Researcher: The target is a LigAB LigA subunit domain-containing protein from Chloroflexota, annotated as an extradiol ring-cleavage dioxygenase: MSVYAIHKLLWLSEEDSEFRARLQSDPEEAMKGFAFTAEEVQALRNGDVHTLHQWGVSNFLMRVMPMHGLFGMTNETYRERIGKESPRLQV

The starting binder is a nanobody: QVKLQQSGGGLVQPGGSLRLSCAASESFSRRYFAGWYRQAPGNQRELVATIDSRGNTDYADSVKGRFTISRDNAKNTVYLQMNNLEPGDTAVYYCNLMYLDSSRRAYGYWGQGTQVTVSS

Predicted complex (target, then binder):
Amino acid sequence: MSVYAIHKLLWLSEEDSEFRARLQSDPEEAMKGFAFTAEEVQALRNGDVHTLHQWGVSNFLMRVMPMHGLFGMTNETYRERIGKESPRLQV
Amino acid sequence: QVKLQQSGGGLVQPGGSLRLSCAASESFSRRYFAGWYRQAPGNQRELVATIDSRGNTDYADSVKGRFTISRDNAKNTVYLQMNNLEPGDTAVYYCNLMYLDSSRRAYGYWGQGTQVTVSS
């Protein structure tokens, strides 16, 4: 599992408008260009920012997801999923 | 090809400090995203800190308040100041650089790794 690949996808979606458009229109095809595990694909597909945060994905980069509607994220779903259980895990 | 040369690191007692450096072999685009990652034996490589070309920073929860990422763009160098080190910070630390060139082509490079050991 490599958070770097997730970081690269998110960073490119902010910095490269052509990649962003492909990710917005066909996220499954766009993700095939990365070496994601099935677990990583599932977390991205579901907009599961809680799990991404637990894996150590940068919070700064995760905000790109609701900003551009990636994986169906909205500002409301982002706040619900990240704010209640972030920044600490219940252990 | 850009090469990332890391320096710093070594053995330190708990509570000590170290400063890691990551110098790029040549100038690169001002559109970049840089970071430090670490990997302890038997674990996956994990994020420590990031800094972008505008100076925005982010940190793993476990290092907040103890570590500071910074940059010197004139020297094409990124730093990690590590204070109040704990045995749990023992790992190989890797710097990473992503950037876009003037043709919007993306590049990604890793440094060679620097061992940090905090003895208990």
């Amino acid at each position: 599992m490599s958070v770097y690949a997730i970081h690269k996808l998110l960073w490119l979606s902010e910095e490269d408008s052509e990649f962003r458009a492909r990710l917005q229109s066909d996220p499954e095809e766009a993700m095939k260009g990365f070496a994601f595990t099935a677990e990583e694909v599932q977390a991205l597909r579901n907009g599961d920012v809680h799990t991404l945060h637990q894996w150590g994905v940068s919070n700064f980069l995760m905000r790109v997801m609701p900003m551009h509607g990636l994986f169906g994220m909205t500002n409301e779903t982002y706040r619900e999923r990240i704010g209640k259980e972030s920044p600490r895990l219940q252990v | 090809q850009v090469k990332l040369q890391q320096s710093g690191g070594g053995l330190v007692q708990p509570g000590g400090s170290l400063r890691l450096s990551c110098a790029a072999s040549e100038s690169f685009s001002r559109r970049y995203f840089a970071g430090w990652y670490r990997q302890a034996p038997g674990n996956q490589r994990e994020l420590v800190a990031t800094i972008d070309s505008r100076g925005n920073t982010d940190y793993a929860d476990s290092v907040k308040g103890r570590f500071t990422i910074s940059r010197d763009n004139a020297k094409n160098t990124v730093y990690l100041q590590m204070n109040n080190l704990e045995p749990g910070d023992t790992a190989v630390y890797y710097c990473n650089l992503m950037y876009l060139d003037s043709s919007r082509r993306a590049y990604g490079y890793w440094g060679q790794g620097t061992q940090v050991t905090v003895s208990s």

How does it sit?

Modeller: Every structure and outcome here is computed, without experimental confirmation. Numbering is sequential along each chain.

The binder lies against a target helix: N96 and W110 pack on its Y4, M98 on Y4, K8 and W11, and L100 on W11 and E15. Binder F33 contacts target W11 and L61. In CDR2, D58 hydrogen-bonds to target S58 and the backbone of N59 and F60. Framework Y37 and Q44 hydrogen-bond to target H7 and the M1 backbone, respectively.

Researcher: Is Y99E, in CDR3, likely to gain or lose affinity?

Modeller: It is predicted to gain a lot, and becomes the baseline. Tyrosine and glutamate both only graze target W11, so the contacts don't explain the gain.

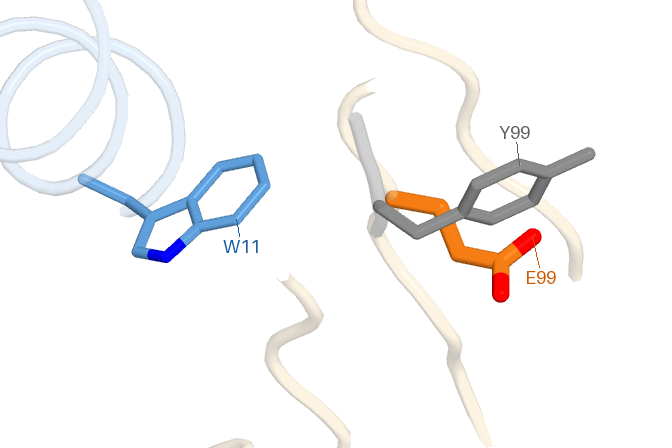
Y99E near target W11, with the old side chain gray, the new one orange and the target blue. Each close-up shows one of several predicted models, with close polar atoms joined by dashes; the discussion ignores those that don't recur across predictions.

Researcher: Is combining D52E and D58E in CDR2 with N96A and M98V in CDR3 an upgrade?

Modeller: It is a large predicted downgrade, with no reliable pose. The mutations lengthen hydrogen-bonding D58 and shorten two side chains that pack on target Y4, but none can be blamed individually.

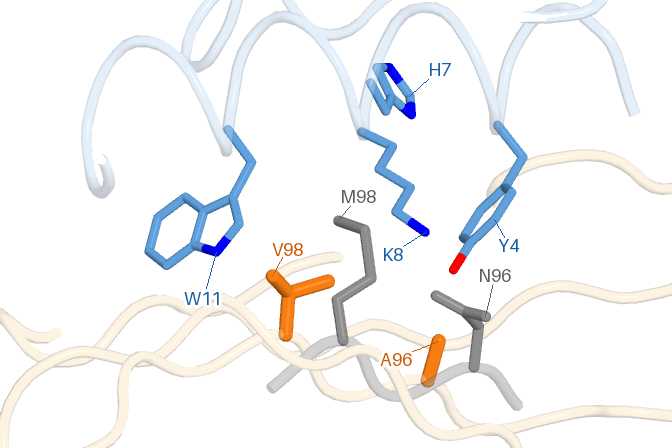
M98V and N96A with target Y4, H7, K8 and W11.

Researcher: Could Y32W, in CDR1, cost some grip?

Modeller: Yes, the modelled grip loosens. The larger ring only brushes target W11, as tyrosine does, leaving the loss unexplained.

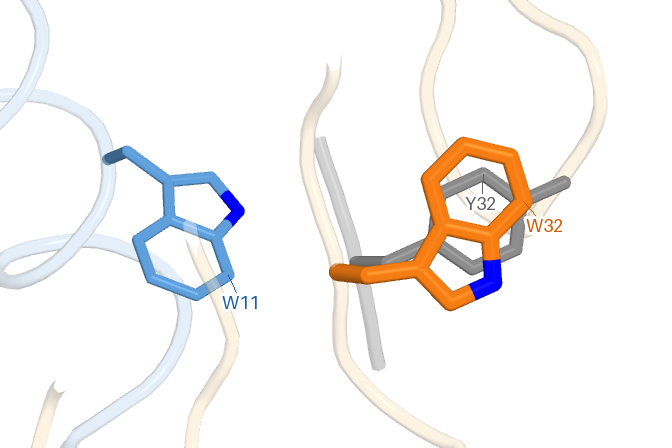
Y32W near target W11.

Researcher: Does D52N improve on the baseline?

Modeller: No, it is a predicted step backward. Both residues barely reach target F60. The lost charge may matter, though no contact shows how.

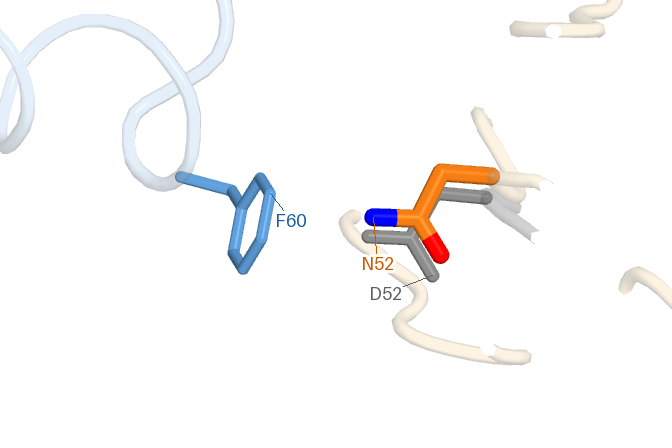
D52N near target F60.

Researcher: What happens to affinity with G108N, in CDR3?

Modeller: Predicted affinity falls sharply. Glycine lies at the edge of target Y4, and asparagine yields no dependable pose to show what changes.

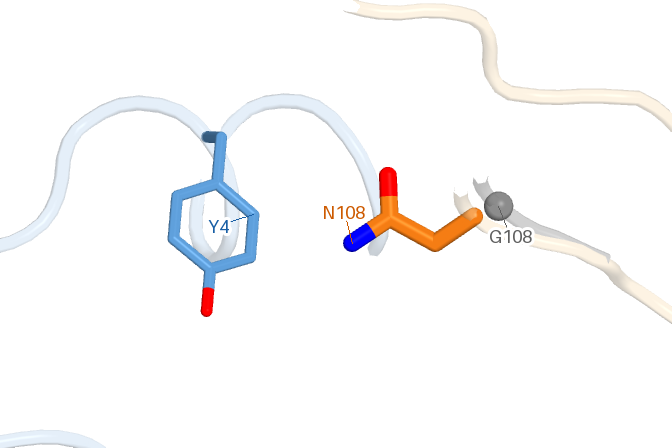
G108N near target Y4.

Researcher: Is L100S likely to gain or lose affinity?

Modeller: It is predicted to lose. Serine replaces packing on target E15 with a hydrogen bond. Binder R31 gains a salt bridge to target E14, but binder Y37 and L47 lose contacts with target H7. The new polar contacts apparently don't compensate.

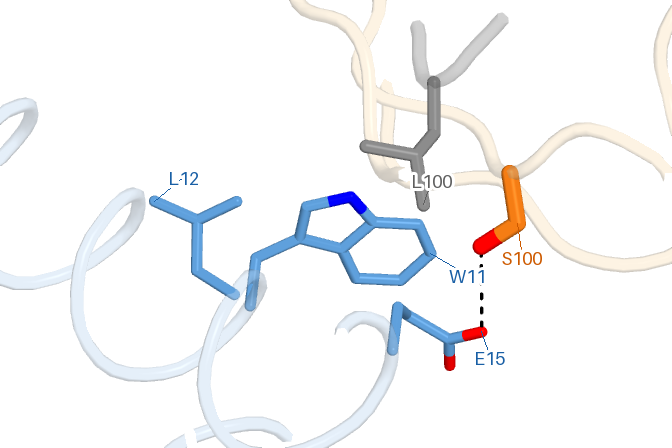
L100S with target W11, L12 and E15.

Researcher: Is M98W an upgrade?

Modeller: No, it is a major predicted downgrade, without a trustworthy pose. Flexible methionine fits against target Y4, K8 and W11, where a rigid double ring is probably too bulky.

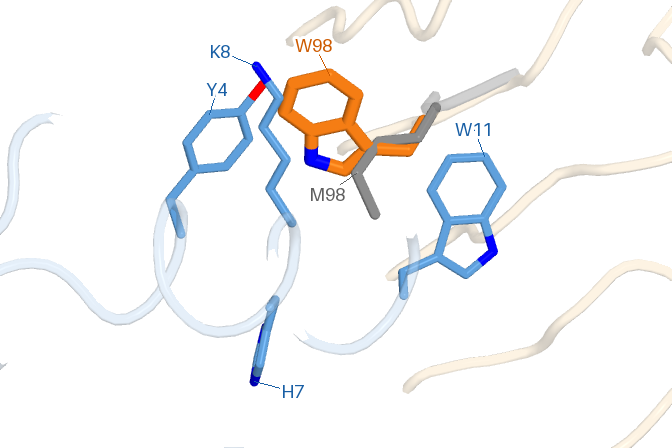
M98W with target Y4, H7, K8 and W11.

Researcher: Could R54Q, in CDR2, cost some grip?

Modeller: Yes, the predicted grip weakens. Arginine forms a salt bridge with target E15, while neutral glutamine keeps no consistent contact, suggesting the charge pair is useful.

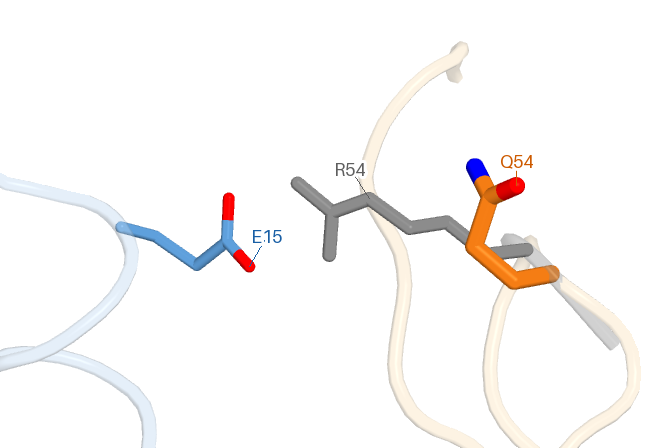
R54Q near target E15.

Researcher: Is E99R an improvement?

Modeller: No, it is a big step backward in the prediction. Arginine also just skims target W11, but other contacts shift: binder D58 loses its hydrogen bond to the target's F60 backbone, and binder F33 leaves that ring. Negative charge at 99 may help indirectly.

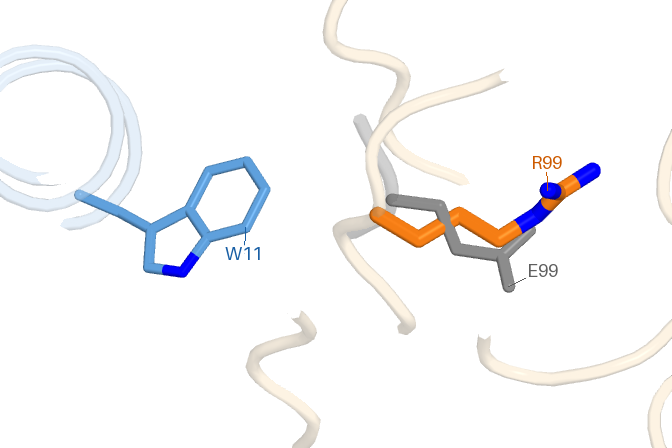
E99R near target W11.

Researcher: What happens to affinity with F33M, T50Q, L100F and G108K together?

Modeller: Predicted affinity drops steeply, and the pose changes. Binder M33 lacks phenylalanine's contact with target W11, and F100 packs on target F60 and M67 instead of E15. Binder Q50 hydrogen-bonds to target H7, and K108 pairs with target E14. These new contacts come with a different arrangement, so they say little about each mutation alone.

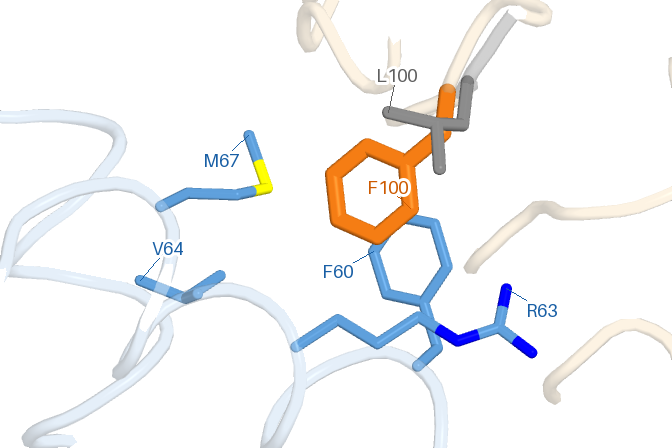
L100F with target F60, R63, V64 and M67, the old binder laid onto the new pose.

Researcher: Is F33W, in CDR1, likely to gain or lose affinity?

Modeller: A loss is predicted. In the baseline, phenylalanine packs on target W11, F60 and L61. Tryptophan keeps W11 and L61 but loses F60, perhaps because its bulk fits less well.

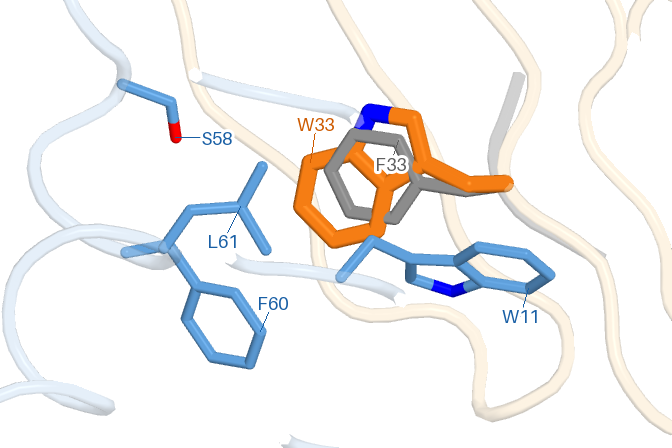
F33W with target W11, F60 and L61.

Researcher: Is N96V an upgrade?

Modeller: No, it is a severe predicted downgrade, with no convincing pose. Asparagine packs on target Y4, and branched, nonpolar valine may lack the shape or polarity needed there.

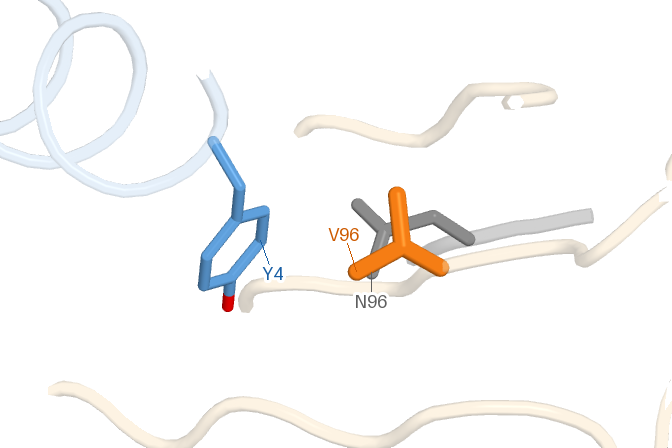
N96V near target Y4.

Researcher: Could Y32F, F33I, D58E and N96R together cost some grip?

Modeller: Yes, the modelled grip loosens greatly and the pose is uncertain. Binder residues contacting target W11, Y4 and the S58 to F60 stretch change at once, so their effects can't be separated.

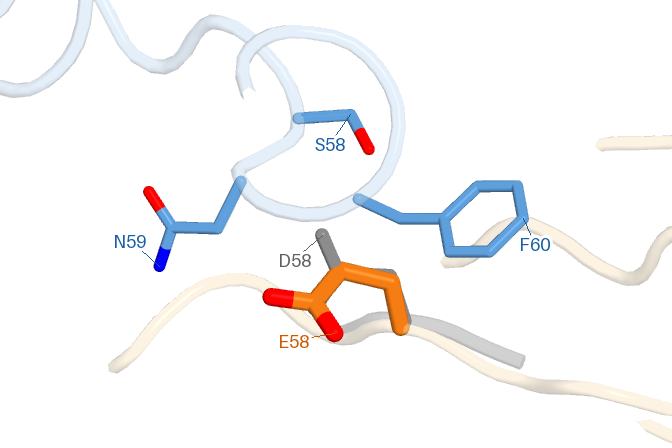
D58E with target S58, N59 and F60, the variant laid onto the earlier pose.

Researcher: Does Y32K improve on the baseline?

Modeller: No, it is predicted to be much worse. Lysine loses even tyrosine's faint touch on target W11. That seems too little to explain the drop, so tyrosine may also support its own loop.

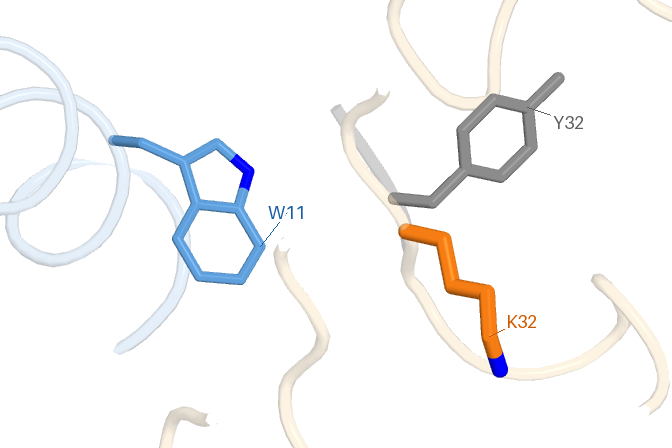
Y32K near target W11.

Researcher: What happens to affinity with A106L, in CDR3?

Modeller: Predicted affinity rises, and this candidate, still carrying Y99E, becomes the baseline. Alanine scarcely reaches target L12, whereas leucine packs on target K8 and W11. It plausibly buries more of the lysine's hydrocarbon stem and the tryptophan ring.

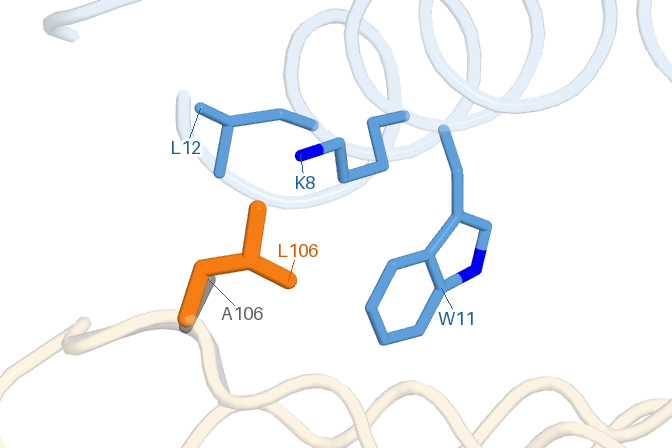
A106L with target K8, W11 and L12.

Researcher: On this baseline, is Y32W likely to gain or lose affinity?

Modeller: It is again predicted to lose. Either ring only grazes target W11, so the extra size adds no packing.

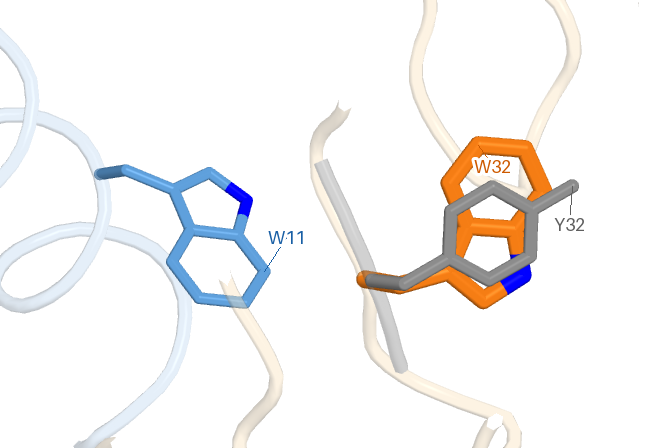
Y32W near target W11.

Researcher: Is the set Y32T, R54I, D58W and E99D an upgrade?

Modeller: No, it is a large predicted downgrade, with no settled pose. It removes the side chains that pair with target E15 and hydrogen-bond around target S58. Either could matter, but neither is isolated here.

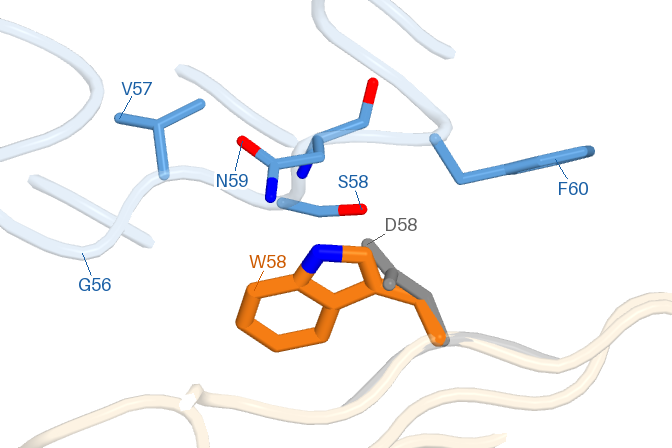
D58W with target S58, N59 and F60, the variant laid onto the earlier pose.

Researcher: Could R31N, F33M, D52F and L100Y together cost some grip?

Modeller: Yes, much of the predicted grip goes, and no reliable pose emerges. In the baseline, binder R31 forms a salt bridge with target E15, while F33 and L100 pack on target W11. Disturbing them together may account for it.

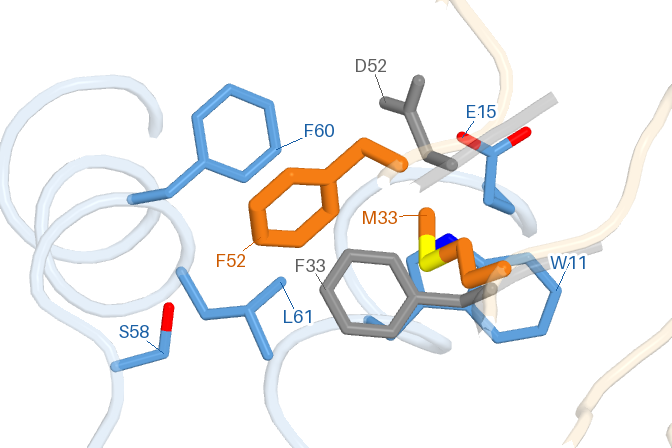
F33M and D52F with target W11, F60 and L61, the variant laid onto the earlier pose.

Researcher: Is combining F33L, A34V, T57I and G108D an improvement?

Modeller: Yes, it is a predicted improvement, and becomes the baseline. Binder L33 keeps target W11 but gives up F60 and L61, while V34 and I57, like their predecessors, make no stable target contact. Binder D108 packs on and hydrogen-bonds to target Y4 and forms a salt bridge with K8. Binder Y37 also gains packing on Y4. Aspartate offers a charge pairing that asparagine cannot, which could explain the gain, but no candidate tests it alone.

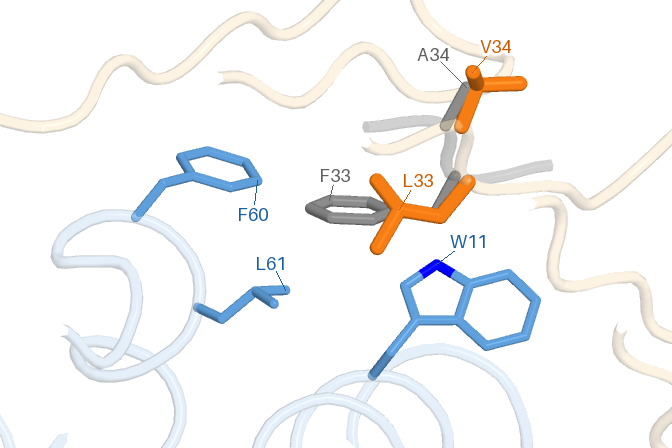
F33L and A34V with target W11, F60 and L61.

Researcher: Which design is best overall?

Modeller: That candidate, which carries F33L, A34V, T57I, Y99E, A106L and G108D. It is predicted to bind far better than the start, with a confidently modelled interface: QVKLQQSGGGLVQPGGSLRLSCAASESFSRRYLVGWYRQAPGNQRELVATIDSRGNIDYADSVKGRFTISRDNAKNTVYLQMNNLEPGDTAVYYCNLMELDSSRRLYDYWGQGTQVTVSS

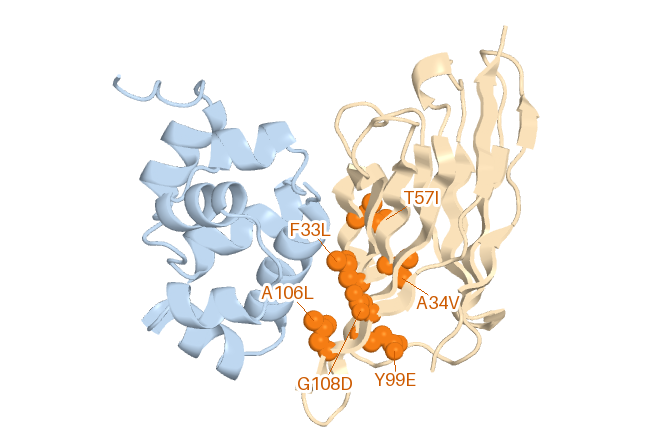
The final complex, target pale blue and binder pale orange, with side chains that differ from the start as orange spheres.

Researcher: What does this target want from a binder?

Modeller: The predictions favor nonpolar, moderately sized side chains around target W11: binder M98, L100 and L106, with leucine or phenylalanine at 33. Around target Y4 and K8, they favor N96 and, with less certainty, D108. The target's acidic patch suits arginine, with binder R54 pairing with E15 and R104 with D16.

The best design also keeps binder D58 hydrogen-bonded to the target's S58 to F60 stretch, and framework Y37 and Q44 to target H7 and M1, though none is mutated alone. Binder Y32, D52 and E99 are preferred despite little contact.

The predictions argue against tryptophan at binder positions 32, 33 and 98, positive charge at 32 and 99, valine at 96, serine at 100 and asparagine at 108.